# Mutational analysis of a minibinder against a cyanobacterial DUF302 protein

The target is a DUF302 domain-containing protein from Cyanophyceae. Its binding site spans a sheet rich in aromatic residues, a neighbouring helical region, and loops carrying both charged and nonpolar side chains.

Target sequence: MSYEEWHSAKSGYKSVLENIPRLGHTYLAHMPWLIDQIIESKYALIFFPGRSHMNLFIQPTFELDIDEHYWIVIHPKASWFTLHYCYLDGEDIFTYDEYKVVLKEVKNLLLKLMERLEQWKLENLPI

The binder has 63 residues and meets this site mainly through its strands and helix.

Starting design: MKLNYKLIYEGTNTRVYVAEDEDGRYYVVLAFLKGDDVLELIFWFTEEELELYYEIAEYFWKQ

In silico complex, binder last:
Amino acid sequence: MSYEEWHSAKSGYKSVLENIPRLGHTYLAHMPWLIDQIIESKYALIFFPGRSHMNLFIQPTFELDIDEHYWIVIHPKASWFTLHYCYLDGEDIFTYDEYKVVLKEVKNLLLKLMERLEQWKLENLPI
Amino acid sequence: MKLNYKLIYEGTNTRVYVAEDEDGRYYVVLAFLKGDDVLELIFWFTEEELELYYEIAEYFWKQ
């Protein structure tokens, strides 16, 4: 169930913040809040979290298929987020759109990117 | 631009590198591997941020 995976991802960020307290001065400290925005949206039932160190992935399925899938990467920096919308331009050309935003902007951007990913998922993956 | 890549994590379809350019700037490179193609997400890091990145990586490796 993807909803439980989002709560687990949130707990992972809370745990790292407890063990490395100086991260509290970086945007990593806002990752539990950002995941809550996903949890409060319809997208918590549509997408799955992935992670590479501090980066949060928003994946169309439980396991990311980098050969066929689009996905979102969220990277918390010290005073901004970098988001990547990762896609295939044509059949085999990996690329991305890159966004750098501050905290007050990130929720609206993420909702827009998740709407775009949902449309791709509906058109390209089985229900 | 000339980057000196140092591999720090190797997964099935992913690699993570630390890179340094000619001006002494640091980057973390998250690479997604698709056959012969690579998608590289490149994040500029200060030296302080890189030290924190290593702490985060070690924390998650111990889980």

All structures and changes in binding are computational predictions, not laboratory measurements. Each candidate is made from and compared with the baseline, the best design up to that point.

## 1. F43V

With F43V, the candidate ranks worse than the starting design. Phe43, on binder strand 4, lies against target His75, Thr82 and His84. The variant has no reliable pose, which suggests that valine covers too little of this patch in the starting background.

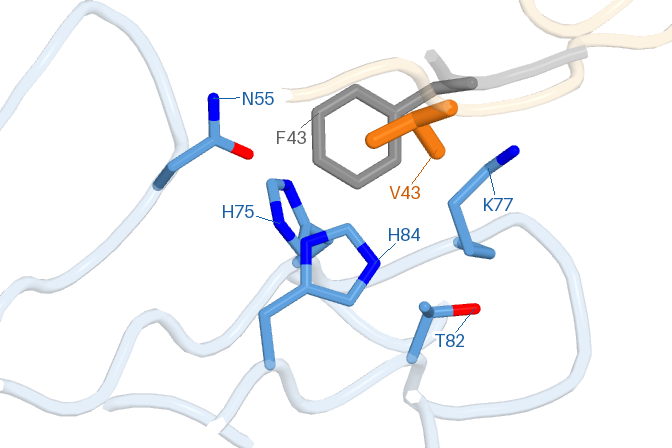
F43V is shown with the old side chain in gray, the new one in orange, and target Asn55, His75, Lys77, Thr82 and His84 in blue. Only one of the repeated predictions is pictured each time, with dashes for its possible hydrogen bonds; only those that persist from model to model count as bonds in the text.

## 2. F45R

F45R makes predicted affinity fall sharply. Phe45, in a binder loop, rests on target Met54 and His75, whereas the arginine variant cannot be placed with confidence. A positive charge may be poorly suited to this partly nonpolar spot near target Lys77.

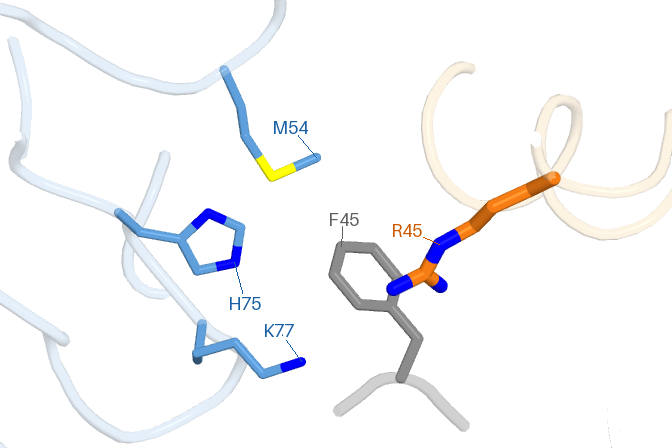
F45R is laid onto the earlier design's pose, beside target Met54, His75 and Lys77.

## 3. L33S

Computed binding goes down with L33S. Leu33, on binder strand 3, only grazes target Ile66, yet the variant's placement is uncertain. So marginal a contact does not explain the loss, although serine might support the strand less well.

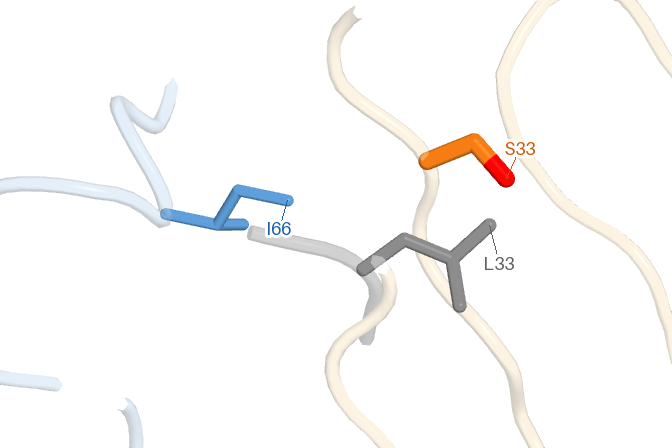
L33S appears beside target Ile66.

## 4. E49P

The E49P candidate ranks far worse, leaving the starting design as the baseline. Glu49, in the binder helix, forms a salt bridge with target Lys77, and no dependable pose emerges for the variant. Proline cannot pair with lysine and, lacking a backbone amide hydrogen, may also distort the helix.

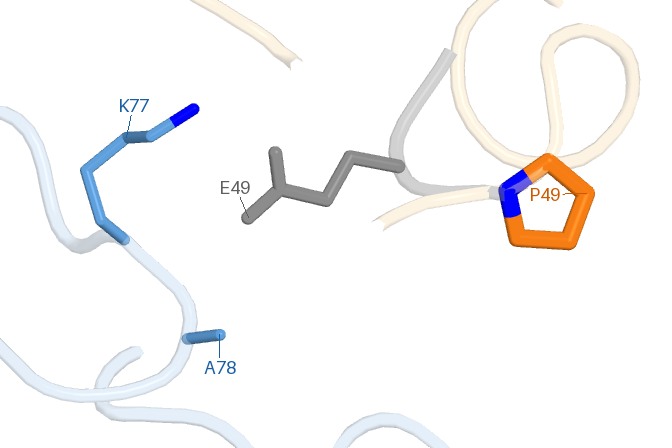
E49P is superimposed on the earlier design's pose, with target Lys77 and Ala78.

## 5. V28S, F43V and I56V

When V28S, F43V and I56V are combined, the modelled interaction gets stronger, and all three enter the baseline. On binder strand 3, Val28 has no consistent partner, while Ser28 hydrogen bonds to target Lys77. Binder Val43 keeps target His75 and Thr82 but exchanges His84 for Lys77. In the helix, Val56 meets target Leu23, His53 and Met54, as isoleucine does.

Elsewhere, binder Tyr9 and Thr14 gain contacts with target Ser52, while some contacts with target Ile66, Trp71 and Phe94 lapse. The serine hydrogen bond is a plausible contributor, especially as F43V alone ranks worse, but no single mutation can be credited.

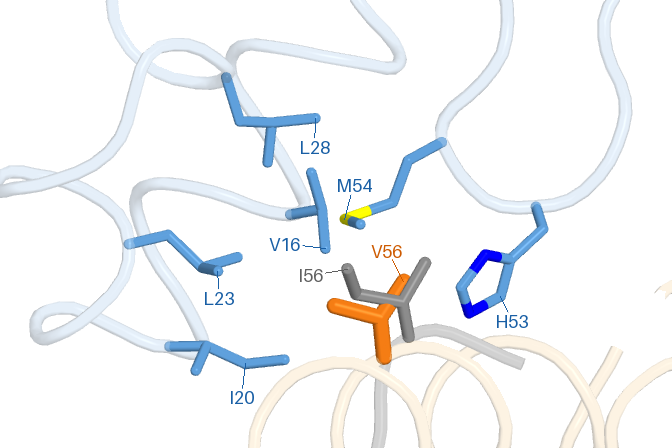
I56V is shown among target Val16, Ile20, Leu23, Leu28, His53 and Met54.

## 6. D37K

Predicted affinity rises with D37K, which is carried forward. Asp37, on binder strand 4, sits close to the like charge of target Asp67. Lysine forms a salt bridge with that aspartate and leans on target Ile66, so the gain probably comes from turning repulsion into attraction.

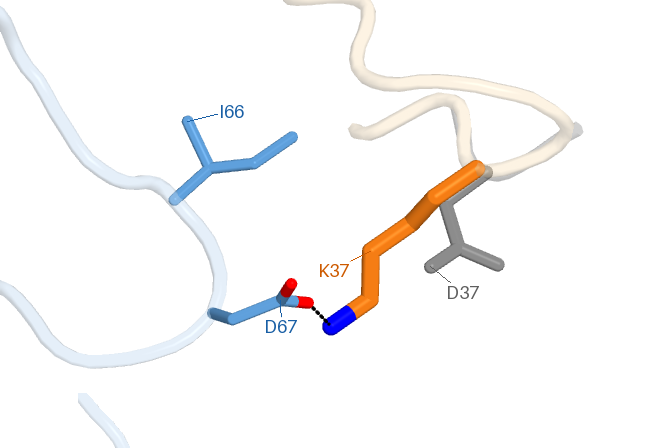
D37K is shown with target Ile66 and Asp67.

## 7. Y59I

Y59I sends computed binding down steeply. Tyr59, in the binder helix, hydrogen bonds to target Ser15 and lies along Val16, Asn19 and Ile20. The variant lacks a trustworthy pose, perhaps because isoleucine supplies neither the ring nor its hydroxyl.

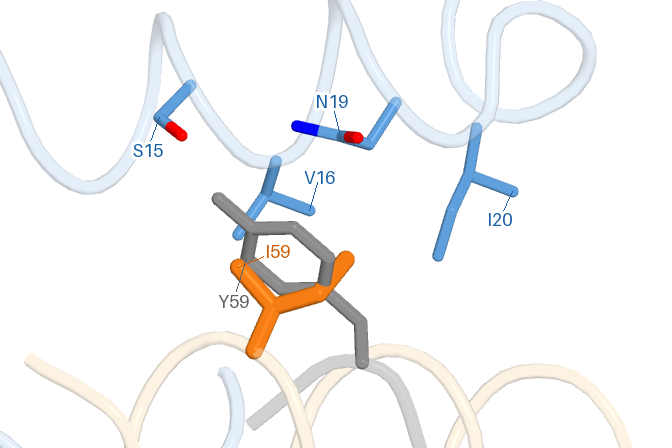
Y59I appears with target Ser15, Val16, Asn19 and Ile20.

## 8. F32L, L39I and L41M

Together, F32L, L39I and L41M rank far worse. On binder strand 3, Phe32 nestles among target Phe57, Leu64, Ile66, Trp71 and Val73. On strand 4, Leu39 touches target Ile66 and Phe94, and Leu41 covers the target sheet around His84, Cys86 and Tyr96. The mutated binder is not reliably positioned. All the replacements are hydrophobic, suggesting that shape matters, though their effects cannot be separated here.

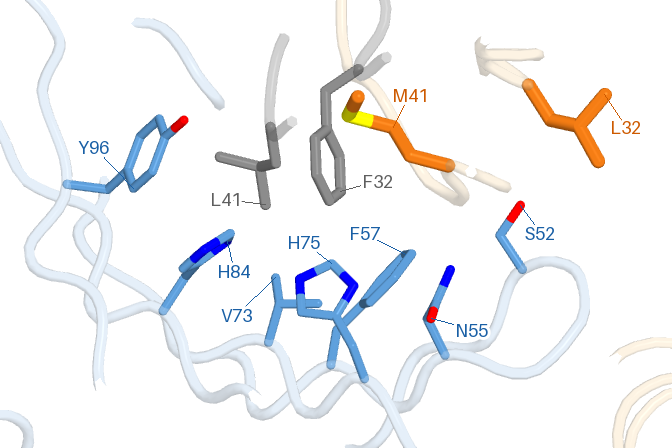
L41M and F32L are laid onto the earlier design's pose, near target residues including Phe57, Val73, His84 and Tyr96.

## 9. Y59M

The modelled interaction gets much weaker with Y59M. Binder Met59 still touches target Val16, Asn19 and Ile20, but the hydrogen bond to Ser15 is gone. Taken with Y59I, this implies that aliphatic packing cannot replace tyrosine's hydroxyl, its ring, or both.

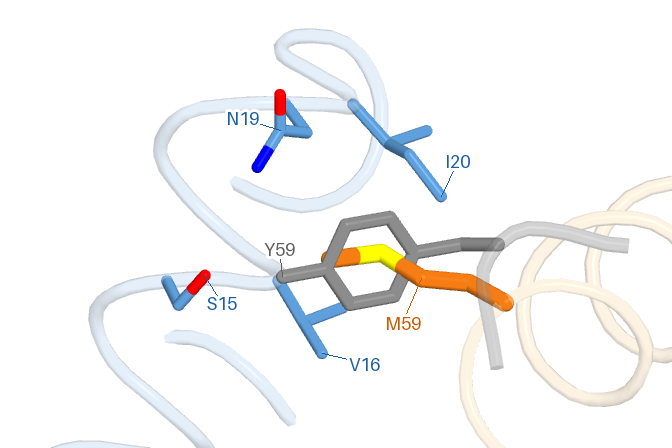
Y59M is shown against target Ser15, Val16, Asn19 and Ile20.

## 10. F32L

F32L alone causes a large fall in predicted affinity. Binder Phe32 occupies the hydrophobic patch around target Phe57 and Trp71, and with leucine the binding mode becomes uncertain. The broad aromatic ring probably fills this space better. This mutation could account for candidate 8, although the other changes there are not thereby shown to be harmless.

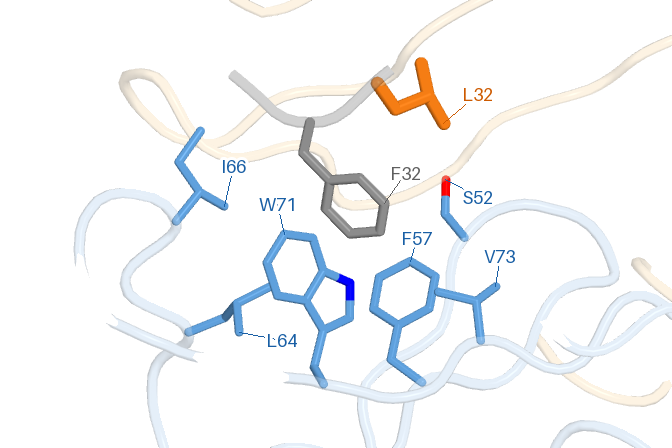
F32L is overlaid on the earlier design's pose, with target Ser52, Phe57, Leu64, Ile66, Trp71 and Val73.

## 11. E55D

E55D leaves computed binding about level and is not adopted. From the binder helix, either acid forms a salt bridge with target Arg22 and touches Ile20, so the shorter side chain appears to reach far enough.

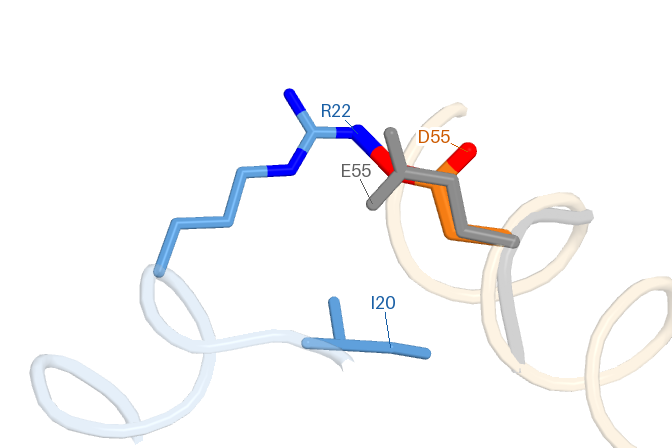
E55D is shown beside target Ile20 and Arg22.

## 12. F45I

The F45I candidate ranks better and becomes the baseline. By this stage, binder Phe45 only brushes target Lys77, and isoleucine does the same. A backbone hydrogen bond from binder Ile42 to target Tyr96 is also lost, so the contacts do not explain the improvement.

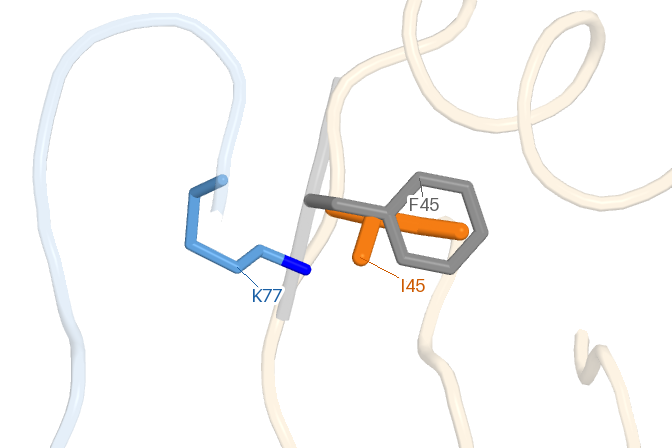
F45I appears next to target Lys77.

## 13. K37W

With K37W, predicted affinity falls substantially. Binder Lys37 pairs with target Asp67 and touches Ile66, while tryptophan finds no lasting partner. Binder Leu39 also loses target Ile66, and Leu41 loses target Phe94. As with D37K, the result points to a preference for positive charge beside this acidic loop.

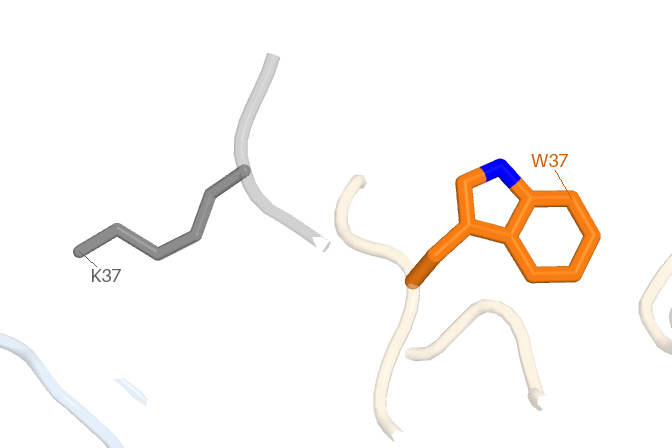
K37W is shown with the old binder laid onto the new pose and no target residue near enough to draw.

## 14. F60L

Computed binding goes up with F60L, and the mutation is kept. Phe60, in the binder helix, contacts target Val16 and His53, whereas leucine retains only His53. Along strand 4, Lys37 gains a salt bridge to target Asp92, Leu39 reaches target Leu88, and Trp44 makes a backbone hydrogen bond to target Lys77. Binder Leu41 and Tyr53 lose contacts with target His75 and Lys77, respectively. The smaller side chain may let the whole binder settle more favorably.

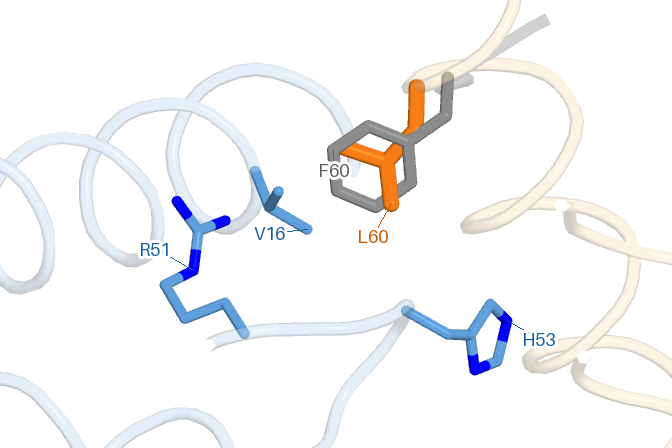
F60L is shown with target Val16, Arg51 and His53.

## 15. Y53R

Y53R ranks about the same, so the baseline stands. In the binder helix, arginine preserves tyrosine's backbone hydrogen bond to target His53 and its packing against His53 and Met54, but loses the interactions with His75. Binder contacts with target Asp92 and Leu88 also lapse, while binder Leu41 regains target His75, possibly compensating.

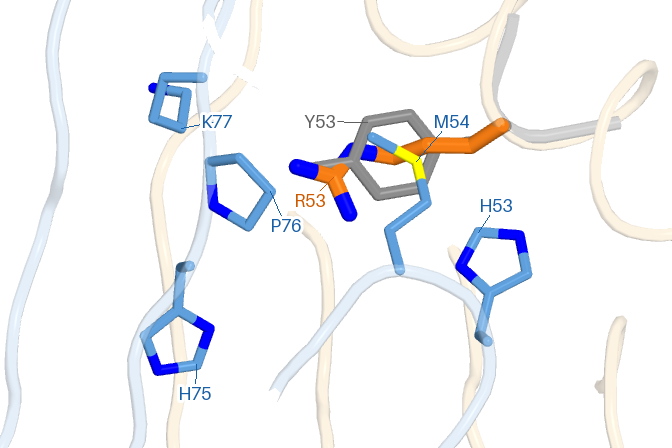
Y53R appears among target His53, Met54, His75, Pro76 and Lys77.

## 16. E55D

On the current baseline, E55D leaves the modelled interaction essentially unchanged and is not retained. Binder Asp55 loses glutamate's contact with target Ile20 but keeps the salt bridge to Arg22, suggesting that side-chain length matters little here.

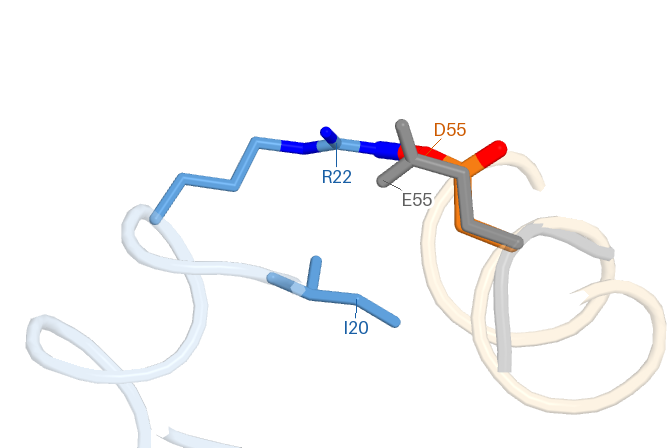
E55D is drawn with target Ile20 and Arg22.

## 17. V43I

Predicted affinity holds steady with V43I, and valine stays. Binder Val43 touches target His75 and Lys77, and isoleucine extends to Thr82 and His84 as well. The added packing brings no evident benefit.

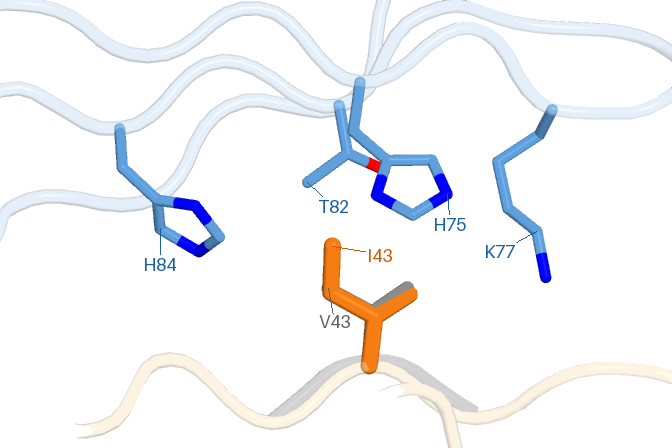
V43I is shown against target His75, Lys77, Thr82 and His84.

## 18. Y53Q

Y53Q makes little difference to computed binding and is not carried forward. Like arginine, binder Gln53 keeps the backbone hydrogen bond to target His53 and the packing with His53 and Met54, while giving up His75. Contacts with target Asp92 and Leu88 again disappear. Both variants suggest that the aromatic ring is dispensable at this position.

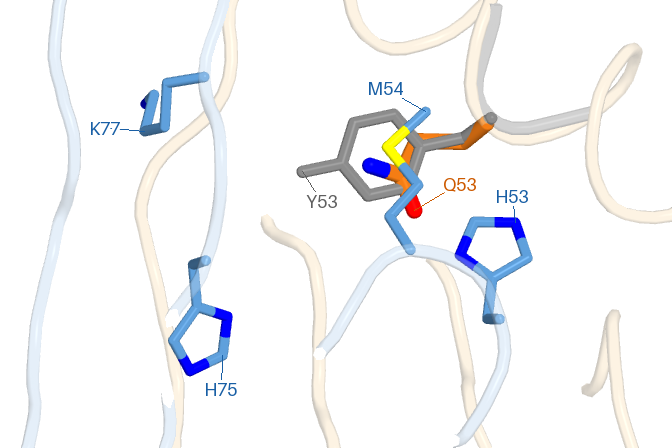
Y53Q appears with target His53, Met54, His75 and Lys77.

## 19. L41V, V43Y and W44Y

The combination of L41V, V43Y and W44Y ranks far worse. On binder strand 4, Val41 retains target His84 and Tyr96 but no longer reaches Val73, Cys86 or Phe94. Binder Tyr43 adds hydrogen bonds to target His75 and His84 and packs more widely, while Tyr44 loses Trp44's backbone hydrogen bond to target Lys77. Binder Thr14, Leu30 and Phe32 also shed contacts. The losses appear to outweigh the gains, but no mutation is isolated as the cause.

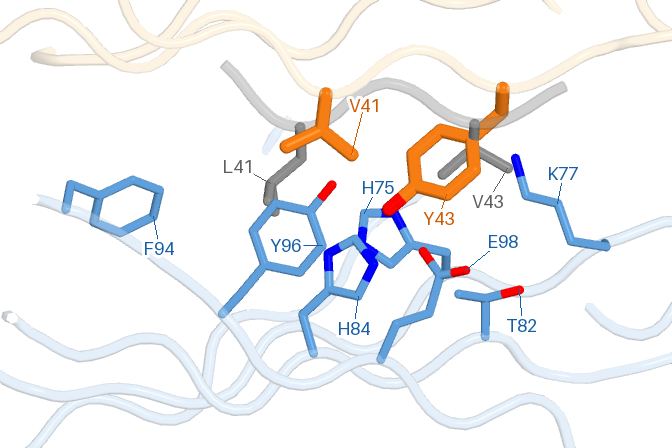
V43Y and L41V are shown with target residues including His75, Lys77, His84, Phe94 and Tyr96.

## Final design and target preferences

Candidate 14 is the best overall and ranks far better than the start. It carries V28S, D37K, F43V, F45I, I56V and F60L.

Final design: MKLNYKLIYEGTNTRVYVAEDEDGRYYSVLAFLKGDKVLELIVWITEEELELYYEVAEYLWKQ

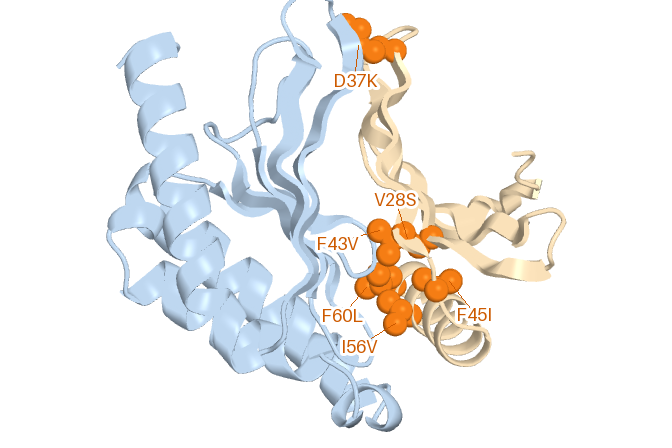
The final complex has the target in pale blue, the binder in pale orange, and side chains that differ from the start as orange spheres.

The predictions favor a hydrophobic strand face, with binder Phe32 in the patch around target Phe57 and Trp71. Leu39 and Leu41 extend this face across the target sheet, though neither is tested alone. On the binder helix, they favor Tyr59, hydrogen bonded to target Ser15 and Asn19, with Leu52, Val56 and Leu60 supplying aliphatic packing.

Around these regions, the modelled interface pairs opposite charges. Binder Lys34 and Lys37 face target Asp65, Asp67 and Asp92, Glu49 meets target Lys77, and either acid at position 55 serves target Arg22. Isoleucine is favored at binder position 45. In the final background, position 43 accepts valine or isoleucine, and position 53 accepts tyrosine, arginine or glutamine.

In the binder, the predictions argue against leucine at 32, serine at 33, aspartate or tryptophan at 37, arginine at 45, proline at 49, and isoleucine or methionine at 59. They also disfavor combining L41V, V43Y and W44Y, despite the hydrogen bonds that this adds.